# Edits to a nanobody designed against the TrpR-like protein YerC/YecD

The target was the TrpR-like protein YerC/YecD from the Patescibacteria group.

Target sequence: MRTSTQKLNPSFKSQLIKTFAQTLLDLEKPQEAEVFLKDFFNDAELETFAKRLAVAYWLKKGRSYENIKRNIKISSATVSTIQNLMEKPGFKLAIKKMEAEEWANVWSQRIRKFVRK

Starting nanobody, numbered sequentially along the chain: QVQLQESGGGLVQPGGSLRLSCAASGDVFEIVVAGWYRQAPGHQRELVAVKIGRRAPIYTESVKGRFTISRDNARKMVYLQMNSLKPEDTAVYYCNAGILLDGDDGDDPYEYWGQGTQVTVSS

In silico complex, binder last:
């Protein structure tokens, strides 16, 4: 999508962003979110955003640039760009949500083991 | 740093209902794991219900269909709705939570316990 040189009214732009955020919040199931992402973004956009999130998380976990590049096709320049973005509040929030899901997976496996016995 | 406080226990007749609440105070970013355990006199503490992330809750067999666990991360609350209560449900009920703290980077969630609330089902 090309961005017009003509700027939106600031109040209306804020309303559009809030509506978009509310729509994302209302996707309740992982399957709904995946369908939305696949149809709402083109393949290049989706891949770029998914890589950005994954790389940010791997950097947070202390992976080296070499390790990251071995697991995903991405340039060192792009990894460096993502590293610089990790301090932004939106990235910190996303990373913490990924950490929460990681722990949820660990606990789920532990609980299922005990319940099955 | 984090404290869990239960409320909503009490005396109720068989067939009655109670709603237990558990408030998490402190630097709570997210309650990742929420659980309720209970201990009757002369018994070991047992799992009643657990809610892990966005996954379906897990219940001990004796409470399925009667109890519902829920969690409100915005309000930092954990709930247990208990319907069709039986004398066998009489116990001290404990809130248990795995909590990710504000400001922590990459650390494991800490496990917290409440002090318990008495539920007595008797006619």

All structures and changes in binding were predicted by computer, and none was measured experimentally.

Trial 1. The starting nanobody, as the working design, received E30H and I58D. Its Glu30 in CDR1 had formed a salt bridge with target Lys97, and its Ile58 in CDR2 had rested against target Ile111. Predicted affinity decreased, and both edits were dropped. No reliable binding pose emerged. Losing the charge pair or placing a carboxylate beside a hydrophobic residue could each have been responsible.

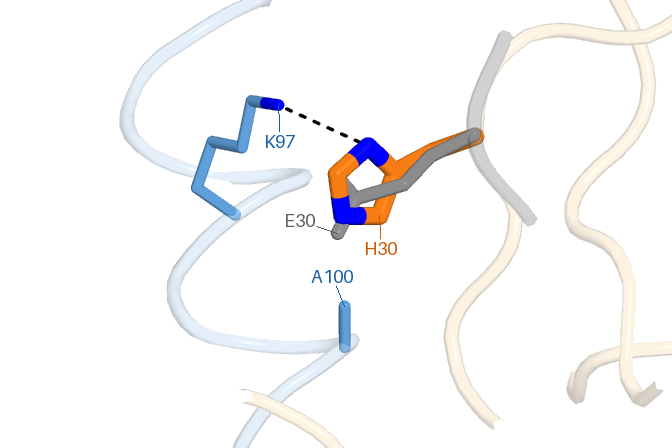
E30H near target Lys97 and Ala100, with the old side chain in gray, the new one in orange and target residues in blue. These views use one predicted model apiece and draw its polar contacts as dashes; the text goes by what most predictions agree on, which may be fewer bonds.

Trial 2. F29Y was combined with R55L. Phe29 in CDR1 had touched target Leu93 and Lys96, while Arg55 in CDR2 had paired with target Glu101, contacted Ala104 and hydrogen-bonded to Asn105. The pair decreased predicted affinity and was discarded. The nanobody could not be placed confidently. Leucine cannot make arginine's polar bonds, although the added tyrosine hydroxyl may also have mattered.

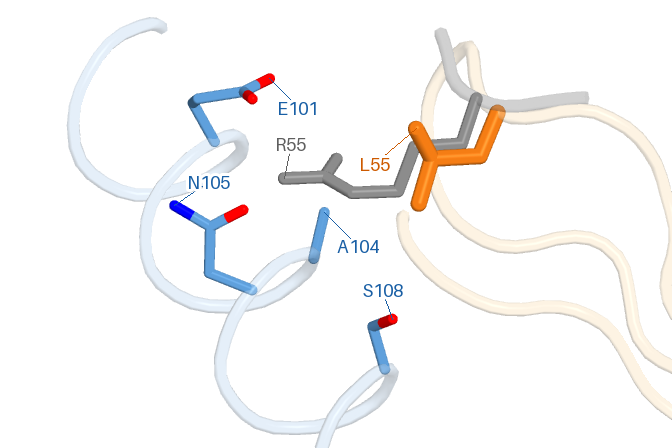
R55L with target Glu101, Ala104, Asn105 and Ser108.

Trial 3. F29I alone replaced the ring lying against target Leu93 and Lys96. Predicted affinity decreased, so Phe29 stayed. The pose was uncertain, but the result suggested that hydrophobicity was not enough here without a ring's reach or flat face.

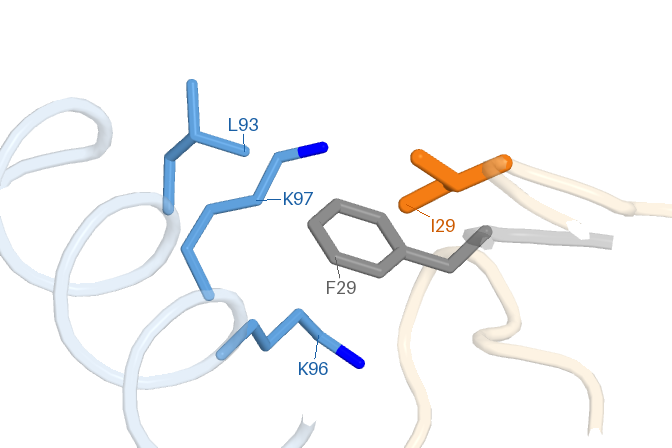
F29I with target Leu93, Lys96 and Lys97.

Trial 4. F29W enlarged the same ring beside target Leu93 and Lys96. Predicted affinity was essentially unchanged, and the edit was not adopted. Trp29 kept both contacts and also reached target Lys97, so the site appeared to accommodate a larger aromatic group without rewarding it.

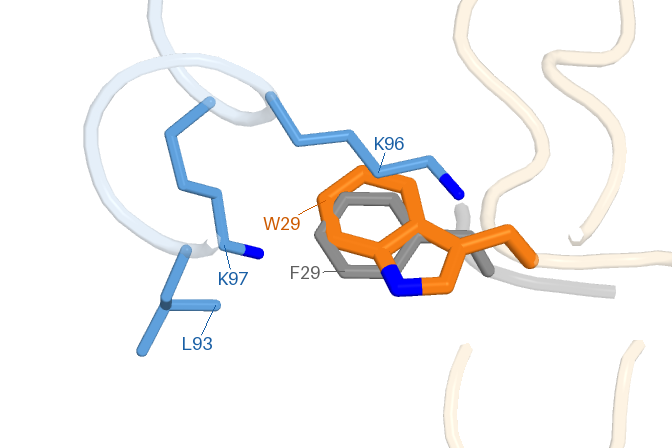
F29W with target Leu93, Lys96 and Lys97.

Trial 5. F29D exchanged the ring on target Leu93 and Lys96 for a short acid. A decrease in predicted affinity ruled it out. No dependable pose was obtained. Despite the nearby lysines, a negative charge apparently could not substitute for aromatic packing.

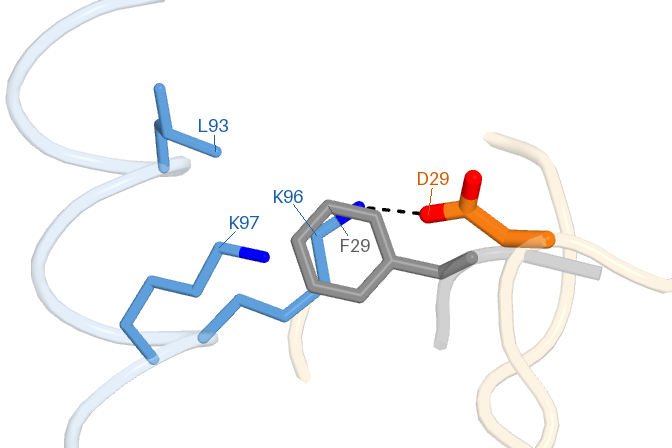
F29D with target Leu93, Lys96 and Lys97.

Trial 6. F29W was paired with D108E. Phe29 had contacted target Leu93 and Lys96, whereas Asp108 in CDR3 had only grazed target Trp103. Predicted affinity increased, and both edits entered the working design. Trp29 lay against target Lys96 and Lys97. Glu108 packed against target Trp103, hydrogen-bonded to Trp107 and formed a salt bridge with Arg110. Elsewhere, CDR3 gained backbone hydrogen bonds to the target, while some packing was lost. Because F29W alone had been neutral, glutamate's extra reach was the likelier source of the gain.

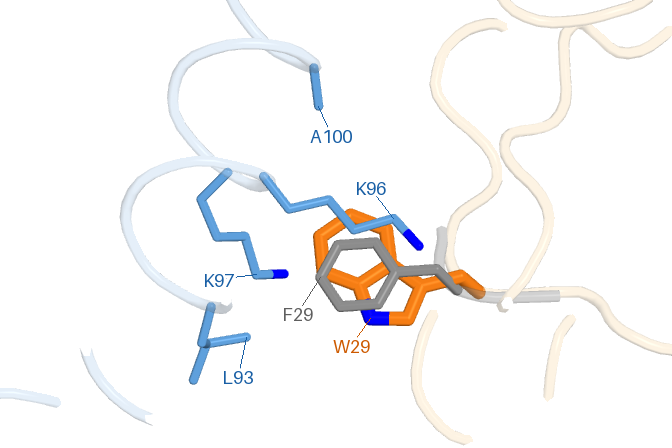
F29W with target Leu93, Lys96, Lys97 and Ala100.

Trial 7. G103P altered a CDR3 glycine that had made only marginal contact with target Lys96. Predicted affinity decreased sharply, and the glycine was retained. The complex could not be modelled with confidence. Proline restricts the backbone and lacks an amide hydrogen, so it may have distorted a loop whose neighboring residues bonded to Lys96 through their main chain.

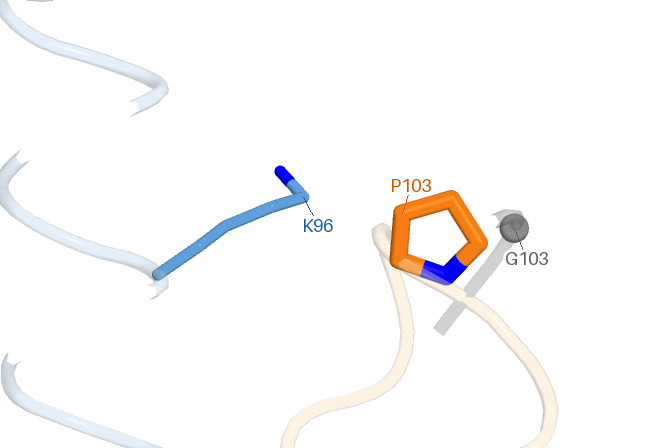
G103P with target Lys96.

Trial 8. I52V and D107T were introduced together. Ile52 in CDR2 had packed against target Ala104, Ser108 and Ile111, and the backbone of Asp107 in CDR3 had hydrogen-bonded to target Trp103. A large decrease in predicted affinity followed, and neither edit was kept. With no trustworthy pose, reduced packing by the shorter valine could not be distinguished from a disturbance of CDR3.

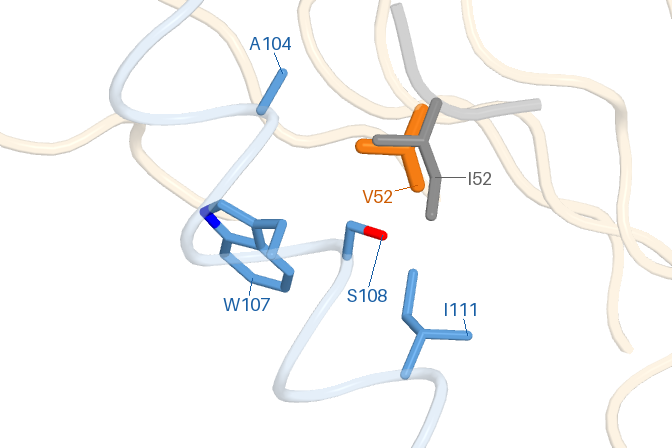
I52V with target Ala104, Trp107, Ser108 and Ile111.

Trial 9. G53R added a long, basic side chain in CDR2, where glycine had just brushed target Ala104. This increased predicted affinity and was carried forward. Arg53 lay across target Ala100, Glu101 and Ala104 and formed a salt bridge with Glu101. These contacts presumably outweighed its proximity to the positive target Lys97 and the loss of binder Arg55's contact with target Ser108.

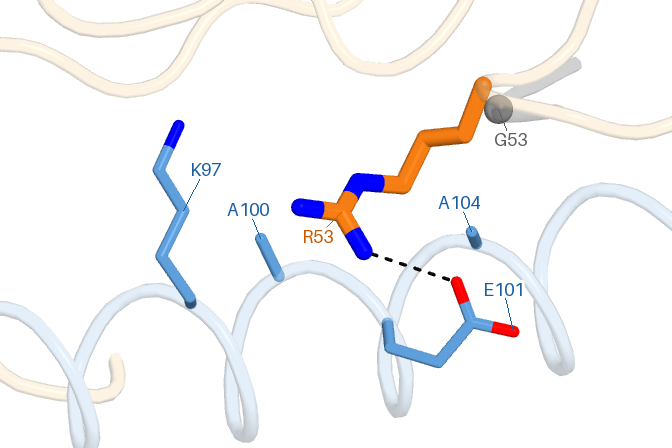
G53R with target Lys97, Ala100, Glu101 and Ala104.

Trial 10. G106W replaced a CDR3 glycine whose backbone had hydrogen-bonded to target Glu99 and Trp103. Predicted affinity decreased, leaving the working design as it was. Trp106 packed against target Lys96 and Glu99, but the glycine's bonds disappeared, as did those from binder Asp102 and Asp104 to target Lys96. New packing, here and elsewhere, seemed a poor exchange for this backbone network.

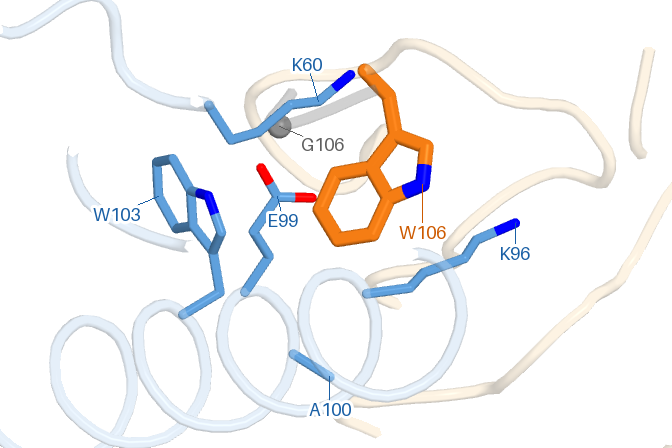
G106W with target Lys60, Lys96, Glu99 and Trp103.

Trial 11. V33L lengthened a CDR1 side chain that had touched target Trp107. Predicted affinity held about level, and valine remained. Leu33 met the same tryptophan, while binder Ile52 shifted from target Ile111 to Trp107 and other packing was added. Either aliphatic residue appeared adequate.

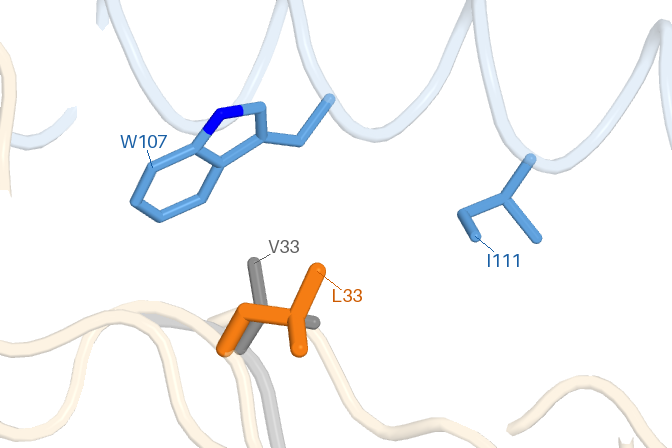
V33L with target Trp107 and Ile111.

Trial 12. G98R changed a CDR3 glycine that had scarcely reached target Trp107. Predicted affinity increased, and Arg98 joined the working design. The arginine packed against Trp107, and binder Ile52 moved from target Ile111 onto that ring. Binder Ile58 and framework Leu47 also gained contact with target Val115. Since a partly similar rearrangement had brought no benefit in trial 11, the arginine's own contact, possibly a cation–π interaction, was a plausible cause.

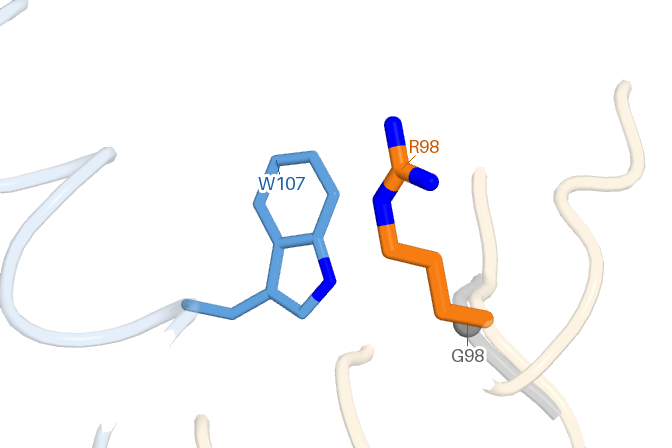
G98R with target Trp107.

Trial 13. D102G removed the side chain of a CDR3 residue whose backbone had hydrogen-bonded to target Lys96. There was little change in predicted affinity, and Asp102 was kept. Gly102 made the same bond, suggesting that the main chain mattered more here than the carboxylate.

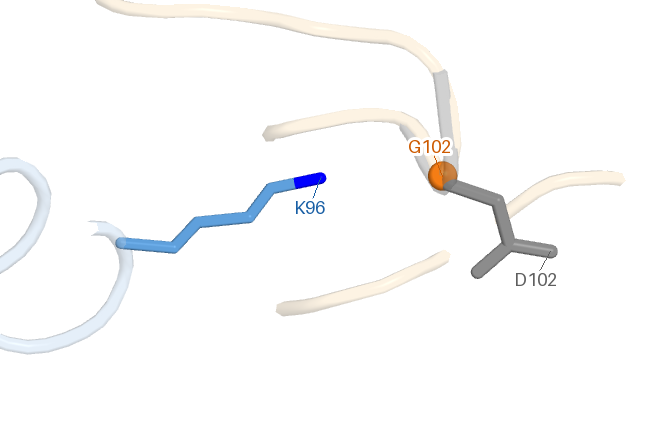
D102G with target Lys96.

Trial 14. W29F restored the original ring where tryptophan had contacted target Lys96 and Lys97. Predicted affinity stayed much the same, so the working design retained Trp29. Phe29 touched both lysines and target Leu93. The two rings again seemed interchangeable, supporting D108E as the useful edit in trial 6.

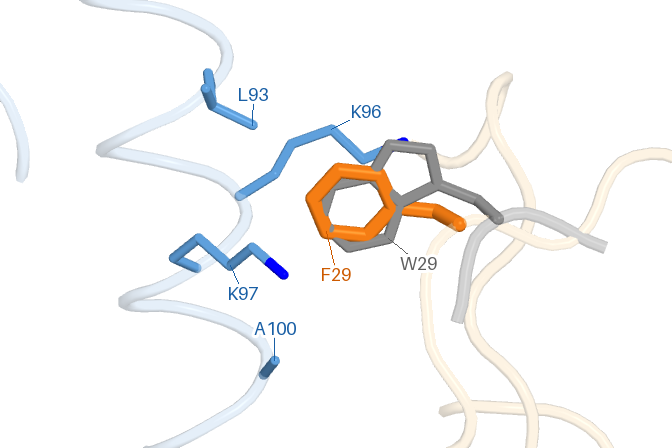
W29F with target Leu93, Lys96, Lys97 and Ala100.

Trial 15. E30I substituted a hydrophobic residue for the glutamate paired with target Lys97. The edit decreased predicted affinity and was rejected. Ile30 packed against target Lys97 and Ala100, but the salt bridge was gone, and binder Arg53 lost its packing on target Glu101 and Ala104. These losses probably outweighed the gains, which included a salt bridge from binder Asp107 to target Lys61.

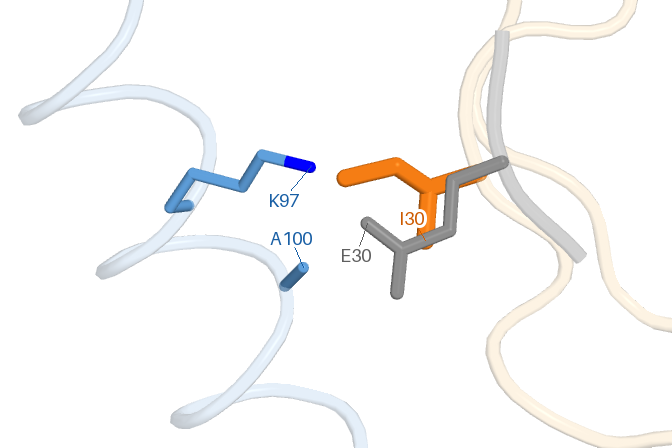
E30I with target Lys97 and Ala100.

Trial 16. E30F was tested with G106R. Glu30 had paired with target Lys97, and the Gly106 backbone had bonded to target Glu99 and Trp103. Predicted affinity decreased greatly, and both edits were set aside. Phe30 touched only target Ala100, Arg106 found no stable partner, and binder Arg53 lost its packing. Both positions had been sensitive to other substitutions, so each edit may have contributed.

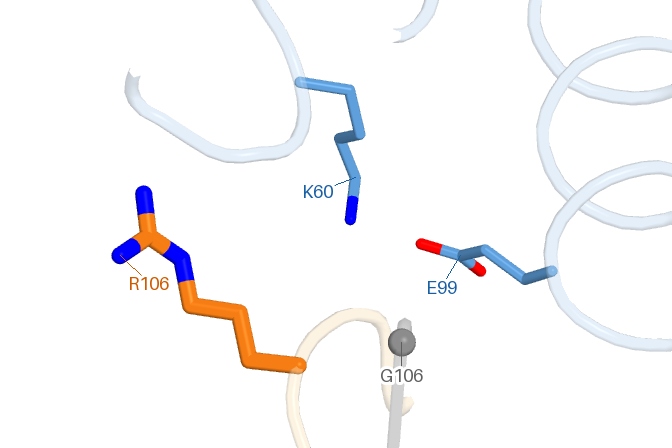
G106R with target Lys60 and Glu99.

Trial 17. V32W placed a large ring in CDR1, where valine had rested on target Ala104. The decrease in predicted affinity was large, and Val32 stayed. Trp32 contacted target Ala100 and Trp103 instead. Although new contacts formed elsewhere, binder Trp29, Leu47 and Val50 lost their packing on target Lys97, Val115 and Ile111, respectively. The bulk likely shifted the nanobody along the helical surface.

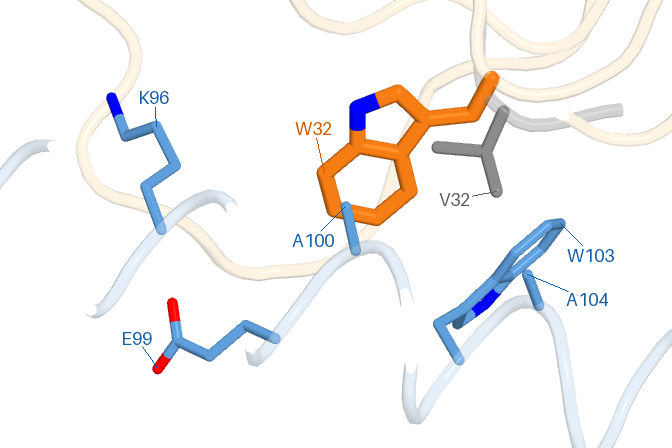
V32W with target Ala100, Trp103 and Ala104.

The best design carried F29W, G53R, G98R and D108E. Its predicted affinity was far higher than that of the starting nanobody, and its interface was modelled with confidence.

Final sequence: QVQLQESGGGLVQPGGSLRLSCAASGDVWEIVVAGWYRQAPGHQRELVAVKIRRRAPIYTESVKGRFTISRDNARKMVYLQMNSLKPEDTAVYYCNARILLDGDDGDEPYEYWGQGTQVTVSS

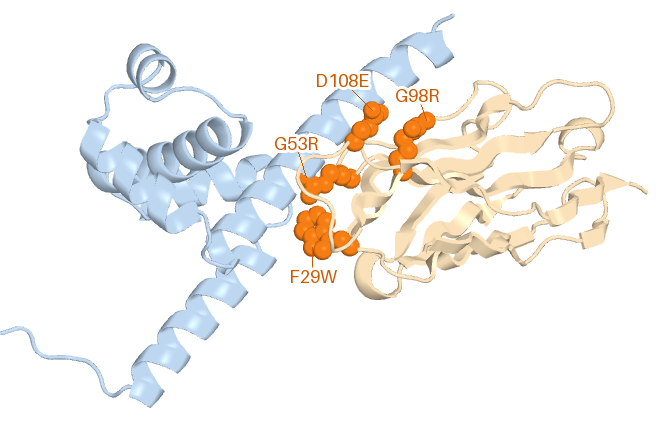
The final complex, with the target in pale blue, the nanobody in pale orange and the side chains changed by F29W, G53R, G98R and D108E as orange spheres.

Overall, the predictions favored a binder that covered the target's helical surface from Lys96 to Val115, with long, charged side chains at certain positions that had hardly reached it. Binder Arg53 suited target Glu101, Arg98 suited target Trp107, and Glu108 engaged target Trp103, Trp107 and Arg110. They also favored an acid at binder position 30 opposite target Lys97, phenylalanine or tryptophan at 29, a compact residue at 32, and valine or leucine at 33. Binder Ile52 and Ile58 supplied hydrophobic packing and Arg55 supplied polar bonds, although each was changed only in a paired edit, leaving its individual importance uncertain.

CDR3 held target Lys96, Glu99 and Trp103 largely through its backbone, and the predictions favored keeping glycine at binder positions 103 and 106. The changes they disfavored were proline at 103, bulk at 32 or 106, isoleucine or aspartate at 29, and trading the salt bridge at 30 for hydrophobic contact.